Target, hydantoin racemase: MSSLLLLPALLRQSAPQAKIAVLTYDSAHCGEDLLGIDDPGQRARIVIGGIEGGKFWHDELKRPAPPTDVAAIQADVAACVARLRSAHPDIATILFECAAFPAVAPAIRRVVKLPVYDITDLCRMTMASIA

Starting antibody Fv: VH: DVQLQESGPSLVKPSQTLSLTCSVTGDSITRRERSWIRKFPGNRLEYMGYVDANGETYYNPSLKSRISITRDTSKNQYYLDLNSVTTEDTATYYCANGFGDYWGQGTLVTVSA VL: DIVLTQSPATLSVTPGNSVSLSCRASQSIYYFLHWYQQKSHESPRLLIKYADDRESGIPSRFSGSGSGTDFTLSINSVETEDFGMYFCQQTFDLPLTFGGGTKLEIK

The predicted pose of the binder on its target:
């Protein structure tokens, strides 16, 4: 189950000119394989950013991998969001694709003042449908 | 090994367009941000802009109406066009991997009549 | 724009002595601060990335420290090959910016 399954809903609930930022670990590997979005107009509303080159990105390439550093994740994601918003001021929503990013979602929401979605939002919706 | 090499004219007249090419070997130009940076006489560095992995561009607001960065993925090259140059654009121009991980050799461009 | 202020502008040192170079940011940039060396007639060379992470192949006499707004590059036992310009760069937010540089010269 991928948080990218949220994209169609996010595109429909946003204004037609508003952009959705998809944040991933490595943007070179998250290009045109966006789930179910074949329409060029909808694809033009999606901006992909990655944390490649950051400290957490480098740490995950090490063998053995060091313990997860949540502060490094937060810093890498914060920098990625800052740069994306400076380049694309019409971003209205952030979607975390990487499974490590939900750990920092509350901190990022406080800084950017934008909706931030991740896989946990899809999981909550699914859990709400069963008893 | 990734290598970057700038090429283009070393002398440009005022009001013309400065056009440079960065040739990249050892990696695809779609892997990372590909940057242009310049160094003025007096050792001041200015970040000019980039083209990212998805072909999106960013330009420093100080240059916004004069700068264009493009790429040709089939040639593994990316380009700088700087319009309406003045003598104040005399600088050494570098292409760079990412935001400065690795720099080309640099090319001095002089703007004079 | 995030302004990076380097000090001192020029630093004269006798080889064998140690020095520290300062870079201050106008706002927090976390650890998104990088140090470069540029010798005469050469391209800039990345020394330290992300405040304290020494690049592969850089001698251990170079070290970086700091976070937020205050950053330091330290060079223990300066060697003659270390003379030249040193620049800091922030990559936290656009536009990316550089400091004005510190010239390290022989005393």
């Amino acid at each position: 189950m991928s948080s990218l399954l949220l994209l169609p809903a996010l595109l429909r609930q946003s204004a037609p000119q508003a952009k959705i930022a998809v944040l991933t670990y490595d943007s070179a590997h998250c290009g045109e394989d966006l789930l179910g979005i074949d329409d060029p107009g909808q694809r033009a509303r999606i901006v992909i950013g990655g944390i490649e080159g950051g400290k957490f990105w480098h740490d995950e390439l090490k063998r053995p991998a060091p313990p997860t550093d949540v502060a490094a994740i937060q810093a890498d994601v914060a920098a990625c969001v800052a740069r994306l918003r400076s380049a694309h001021p019409d971003i209205a929503t952030i979607l975390f694709e990487c499974a490590a990013f939900p750990a920092v979602a509350p901190a990022i929401r406080r800084v950017v003042k934008l909706p931030v979605y991740d896989i946990t939002d899809l999981c909550r919706m699914t859990m709400a449908s069963i008893a | 090994d990734v290598q970057l090499q700038e090429s283009g004219p070393s002398l440009v007249k005022p009001s013309q367009t400065l056009s440079l090419t960065c040739s990249v070997t050892g990696d695809s130009i779609t892997r990372r941000e590909r940057s242009w940076i310049r160094k003025f006489p007096g050792n001041r560095l200015e970040y000019m802009g980039y083209v990212d992995a998805n072909g999106e561009t960013y330009y420093n607001p100080s240059l916004k109406s004069r700068i264009s960065i493009t790429r040709d993925t089939s040639k593994n090259q990316y380009y700088l066009d700087l319009n309406s140059v003045t003598t104040e654009d005399t600088a050494t121009y570098y292409c760079a991997n990412g935001f400065g991980d690795y720099w080309g050799q640099g090319t001095l461009v002089t703007v004079s009549a | 724009d995030i302004v990076l202020t380097q000090s001192p502008a020029t630093l004269s040192v006798t080889p064998g002595n140690s020095v520290s170079l300062s870079c201050r940011a106008s706002q927090s940039i976390y650890y998104f601060l990088h140090w470069y060396q540029q010798k005469s007639h050469e391209s800039p060379r990345l020394l330290i990335k992300y405040a304290d992470d020494r690049e592969s192949g850089i001698p251990s006499r170079f070290s970086g420290s700091g976070s937020g707004t205050d950053f330091t590059l330290s060079i223990n036992s300066v060697e003659t090959e270390d003379f030249g310009m040193y620049f800091c760069q922030q990559t936290f937010d656009l536009p990316l910016t550089f400091g004005g540089g510190t010239k390290l010269e022989i005393k």

The site spans two helical stretches of the target, K55 to D59 and A72 to A87, along with a strand at I46 to I48 and nearby loops. The longer stretch exposes several alanines, whose small side chains let larger groups lie close to the helix, among polar residues such as D76, R83 and S86.

Binder residues are marked HC for the heavy chain and LC for the light chain, and unmarked residues belong to the target. Numbering is sequential along each chain and follows no antibody scheme. At the start, LC Y30, LC Y31, LC F32 and LC positions 91 to 94 line the alanine-rich helix, joined by HC Y58 and HC F99. LC Y50 rests on G53 and G54, and HC R31 forms a salt bridge with D26.

Nothing here is measured in a laboratory: the structures and outcomes are all computed. Each round makes replacements in the template, meaning the best design so far.

Q: Round 1 makes two LC replacements, Y to L at position 31 and L to Y at position 94. How does the design fare?

A: Predicted affinity is lower, so the starting design remains the template. LC Y31 lies against K55 and A75 and hydrogen bonds to D76 and the backbone of A72. Leucine has no hydroxyl and keeps only the A75 contact. At LC 94, tyrosine retains R83 but loses S86. The pose also shifts, so neither replacement can be blamed alone.

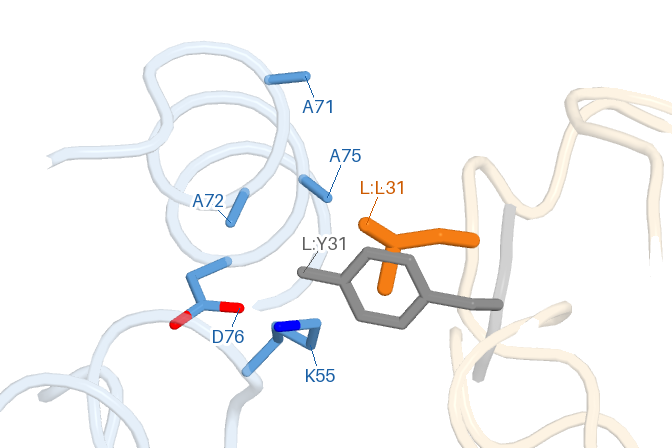
Y to L at LC position 31 near K55, A72, A75 and D76, with the old side chain gray, the new one orange and target residues blue. Here and below, any dashes link polar atoms that lie close in one sampled model; the discussion ignores those that don't recur across predictions.

Q: What follows in round 2 from Y to R at LC position 31 and F to S at LC position 92?

A: The variant scores far below the template. It cannot be placed reliably on the target, so its contacts are unknown. LC Y31 and LC F92 both lay rings on the alanine-rich helix, the latter over A78, A79 and A82, and removing both plausibly costs too much packing.

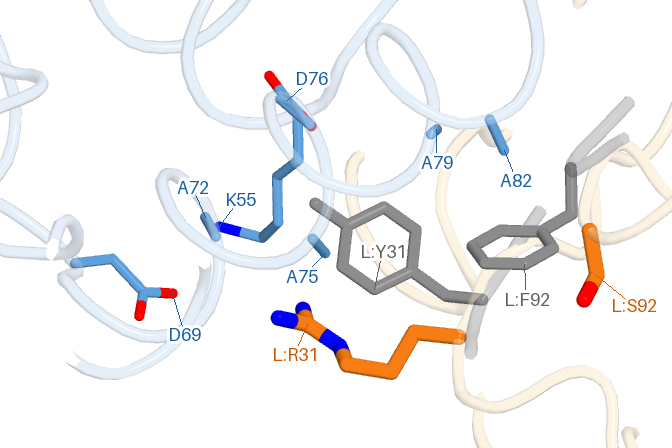
Y to R at LC position 31 and F to S at LC position 92, with K55, A75, D76, A79 and A82.

Q: Round 3 pairs E to Q at HC position 56 with D to E at LC position 53. What is the effect?

A: Predicted affinity is far higher, and this design becomes the template. HC E56 only grazes H88, whereas glutamine rests on I48 and hydrogen bonds to its backbone. An amide can donate a hydrogen bond, which a charged carboxylate cannot. LC D53 has no lasting partner, but glutamate, one carbon longer, makes a salt bridge with K55. HC N54 also gains a bond to the backbone of S27. Either replacement, or both, could account for the gain.

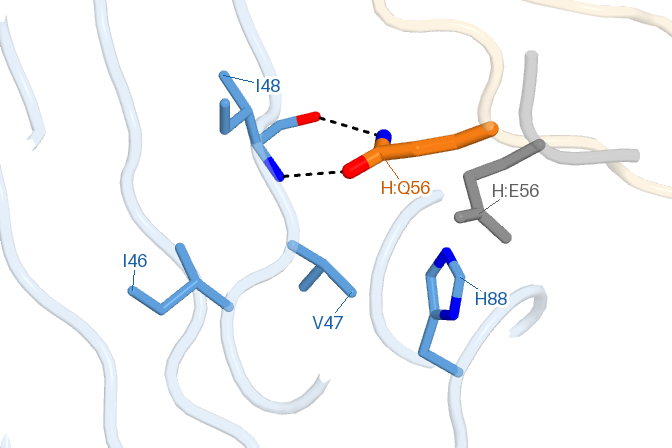
E to Q at HC position 56, with I46, V47, I48 and H88.

Q: Where do T to Y at HC position 30 and L to D at LC position 94 leave round 4?

A: Far below the template, with no trustworthy pose. HC T30 only brushes A28, while LC L94 leans on R83. Aspartate might seem a natural partner for arginine, but leucine may be using its hydrocarbon stem. The bulky new tyrosine could also be responsible.

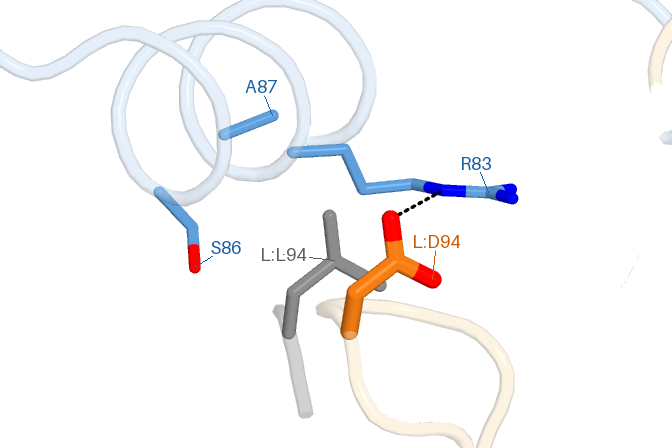
L to D at LC position 94, with R83, S86 and A87.

Q: In round 5, the HC takes N to L at position 54 and Q to E at position 56. What happens?

A: This pair scores below the template. HC L54 finds I48 but gives up the asparagine's bond to the S27 backbone, and HC E56 no longer holds I48. LC Y50 gains contacts with K55 and H58, yet these apparently do not repay the lost backbone bonds.

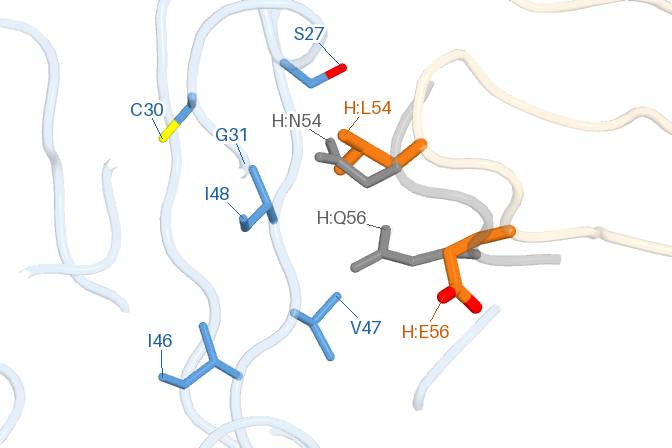
N to L at HC position 54 and Q to E at HC position 56, with S27, V47 and I48.

Q: Round 6 tries Y to D at LC position 30 and L to F at LC position 96. How does it compare?

A: Predicted affinity is far lower. LC Y30 covers A75, which aspartate hardly reaches, and a charged group is probably a poor match for that methyl side chain. LC F96 meets R83 more fully than leucine does, but HC F99 loses its own contact with R83, and HC R32 leaves E52.

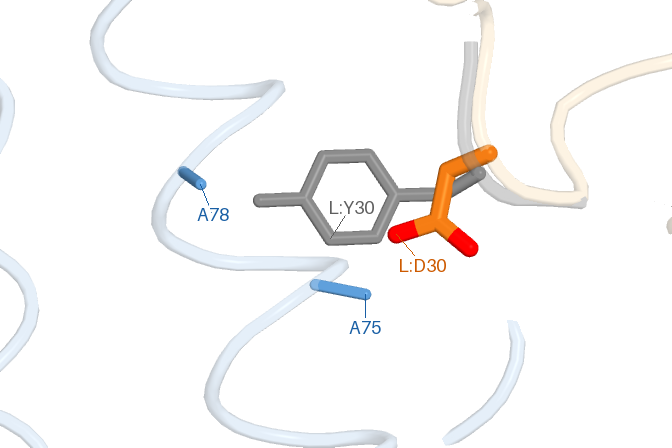
Y to D at LC position 30, with A75 and A78.

Q: What does D to L at HC position 52 do in round 7?

A: It scores below the template. The aspartate only skims I48, and leucine finds no stable contact. The cost appears to be indirect: HC N54 loses its bond to S27 and HC R32 its contact with E52, suggesting that the aspartate helps position nearby binder residues.

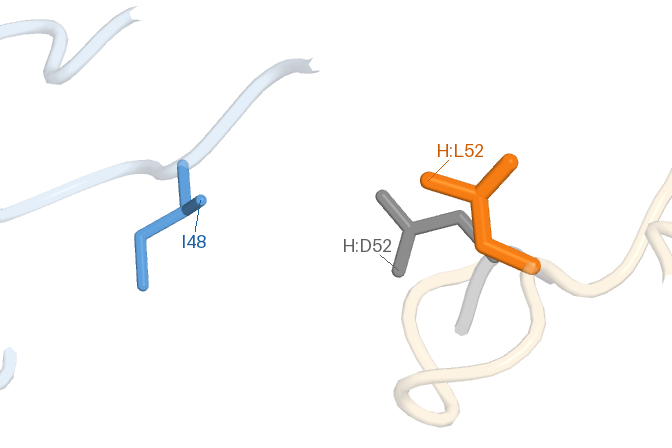
D to L at HC position 52, with I48.

Q: Round 8 combines A to S at HC position 53 with Y to L at LC position 30. What results?

A: The design scores above the template and takes its place. Serine sits on A28 as alanine does, and leucine takes over the tyrosine's contact with A75. Elsewhere, LC Y50 gains K55 while LC Y31 loses its bond to A72. These contacts do not clearly explain the improvement.

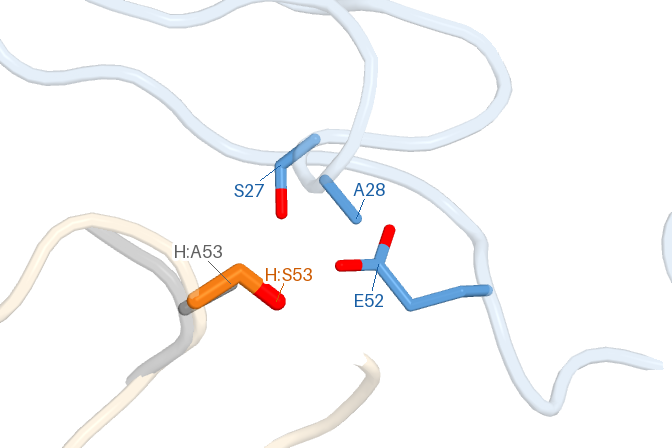
A to S at HC position 53, with S27, A28 and E52.

Q: How does round 9 fare with F to I at LC position 92 and D to M at LC position 93?

A: Its predicted affinity is lower. LC F92 spans A79 and A82, but isoleucine reaches only A79. LC D93 touches A82 and hydrogen bonds to S86, whereas methionine makes only glancing contacts. LC L30 and LC Y50 lose contacts too, so the light chain seems less well seated overall.

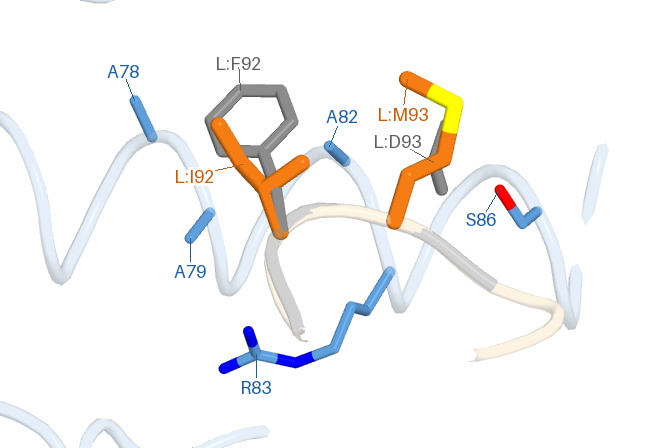
F to I at LC position 92 and D to M at LC position 93, with A79, A82, R83 and S86.

Q: Round 10 makes one replacement, Y to N at LC position 50. What is the outcome?

A: Predicted affinity is higher, and the asparagine is carried forward in the template. It keeps the tyrosine's bond to the G53 backbone and its contacts with G54 and K55, though not the bond to G54. LC Y31 now bonds to A72 and D76, and LC F32 reaches D76, while LC E53 loses its salt bridge with K55. The smaller side chain may let the neighbouring loop settle against the helix.

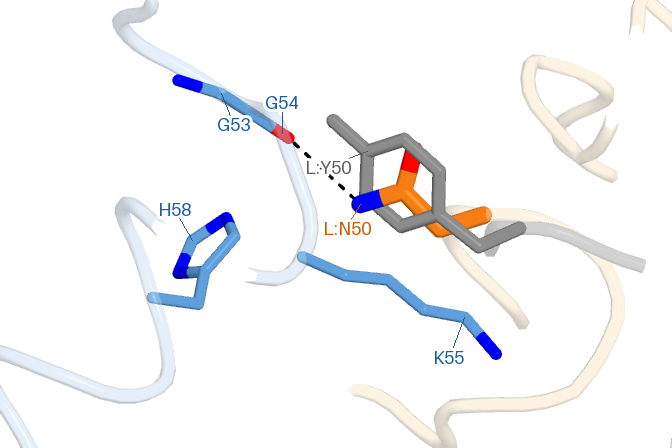
Y to N at LC position 50, with G53, G54, K55 and H58.

Q: What comes of K to N at LC position 49 and L to F at LC position 96 in round 11?

A: The variant scores about level with the template, which is kept. At LC 49, a framework position, packing against H58 gives way to a hydrogen bond with it. LC F96 again rests on R83, and LC N50 loses G54. Since phenylalanine is tolerated here, suspicion for round 6 leans toward LC D30, although neither round isolates it.

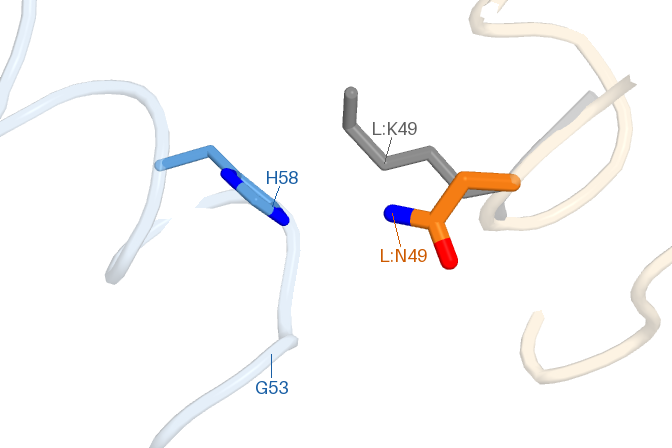
K to N at LC position 49, with G53 and H58.

Q: Round 12 tests L to S at LC position 94. Does predicted affinity move?

A: Yes, it is lower. Leucine lies against R83, while serine only brushes R83 and S86. With no other replacement involved, this suggests that the position needs nonpolar bulk against the arginine.

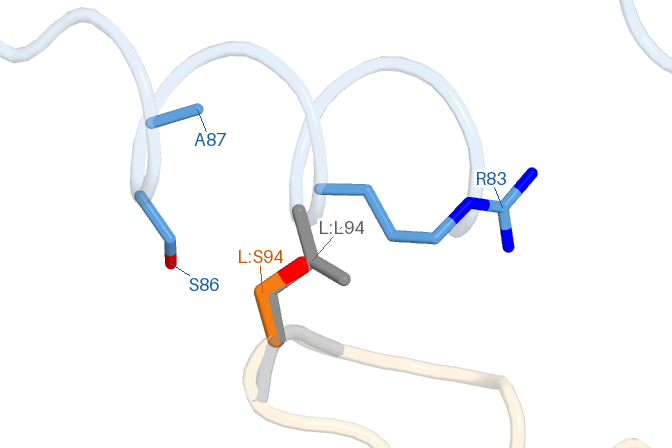
L to S at LC position 94, with R83, S86 and A87.

Q: In round 13, the LC takes Y to S at position 31 and T to V at position 91. How does it score?

A: Far below the template, and no dependable pose emerges. Serine keeps a hydroxyl but is probably too short to reach A72 and D76, and it has no ring for K55 and A75. LC T91 bonds to R83 through its own backbone, which valine could in principle still do, though a cost there cannot be excluded.

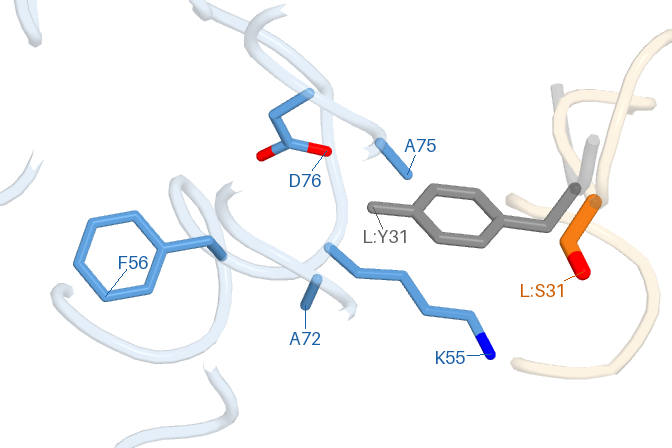
Y to S at LC position 31, with the variant laid onto the earlier design's pose beside K55, A72, A75 and D76.

Q: What about F to H at LC position 32, in round 14?

A: Predicted affinity is about the same, and the template stands. Phenylalanine covers A75, D76 and A79. Histidine keeps A79 and hydrogen bonds to the backbone of A75, while LC Y31 and LC F92 add packing nearby. These gains seem to balance what the smaller ring gives up.

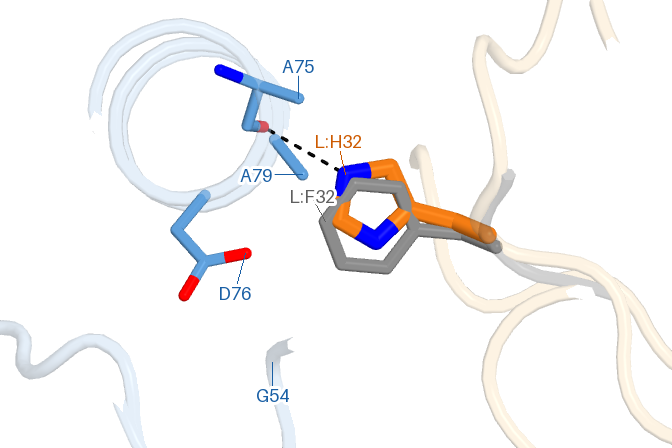
F to H at LC position 32, with A75, D76 and A79.

Q: Round 15 brings F to Y at LC position 92 and L to I at LC position 94. Where does it land?

A: Roughly even with the template, so neither replacement is kept. Tyrosine covers A79 and A82 as phenylalanine does, and isoleucine preserves the contact with R83. Each retains the character of the old side chain, which likely explains the tolerance.

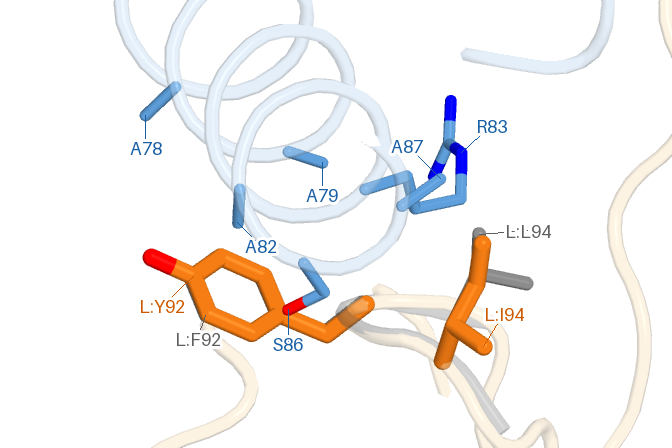
F to Y at LC position 92 and L to I at LC position 94, with A79, A82, R83 and S86.

Q: How does S to P at HC position 53 affect the design in round 16?

A: Predicted affinity is essentially unchanged, and serine stays. Both residues sit against A28, so the serine hydroxyl appears dispensable.

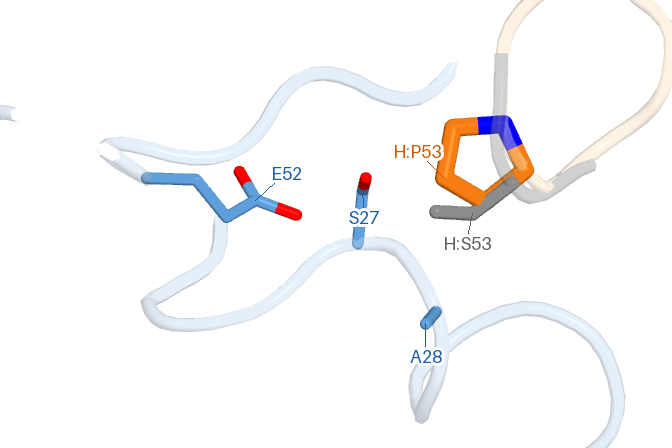
S to P at HC position 53, with S27, A28 and E52.

Q: Round 17 joins S to A at HC position 53 with Y to F at HC position 58. What happens?

A: The design scores on a par with the template, which is retained. Alanine keeps the contact with A28, and phenylalanine keeps the one with A87. This hints that the gain in round 8 owes more to LC L30, although that replacement is never tested alone.

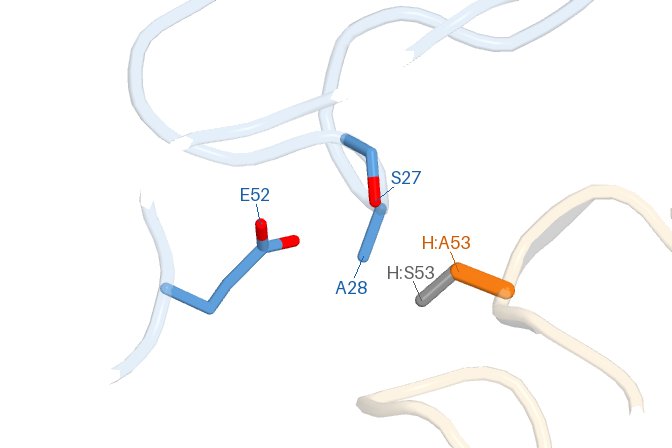
S to A at HC position 53, with S27, A28 and E52.

The best design overall comes from round 10: VH: DVQLQESGPSLVKPSQTLSLTCSVTGDSITRRERSWIRKFPGNRLEYMGYVDSNGQTYYNPSLKSRISITRDTSKNQYYLDLNSVTTEDTATYYCANGFGDYWGQGTLVTVSA VL: DIVLTQSPATLSVTPGNSVSLSCRASQSILYFLHWYQQKSHESPRLLIKNADERESGIPSRFSGSGSGTDFTLSINSVETEDFGMYFCQQTFDLPLTFGGGTKLEIK

Its predicted affinity is far higher than that of the starting design, and its interface is modelled with confidence. The HC carries A to S at position 53 and E to Q at position 56. The LC carries Y to L at position 30, Y to N at position 50 and D to E at position 53.

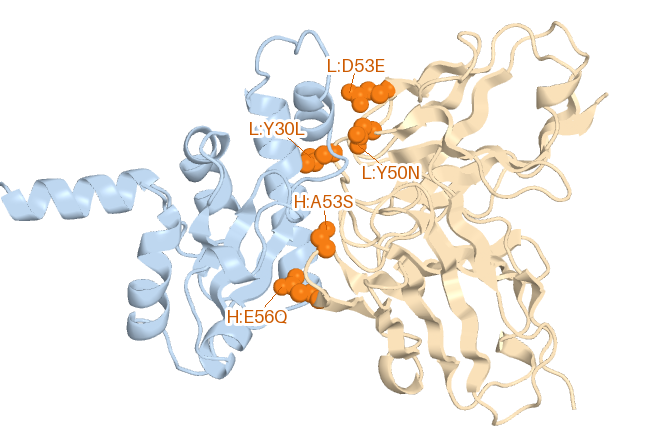
The whole final complex, with the target pale blue, the binder pale orange and the side chains that differ from the start as orange spheres.

The predictions favor a binder that covers the alanine-rich helix with rings and nonpolar side chains. Tyrosine suits LC 31, where it both packs and bonds to A72 and D76. Every variant lacking it scores lower, though each carries a second replacement. LC 32 accepts phenylalanine or histidine, and LC 92 phenylalanine or tyrosine. Leucine suits LC 30 over A75, leucine or isoleucine suits LC 94 against R83, and LC D93 supplies a bond to S86.

Around that helix, the predictions favor amides that bond to exposed target backbone: LC N50 to G53, HC N54 to S27 and HC Q56 to I48. HC 53 is permissive, taking alanine, serine or proline against A28, and HC 58 appears to need no hydroxyl on its ring.

The clearest things to avoid are serine at LC 94 and leucine at HC 52, since each lowers predicted affinity on its own. Paired replacements also argue, less directly, against removing the rings at LC 31 and LC 92, placing aspartate at LC 30 or LC 94, and giving up the heavy chain's amides at the interface.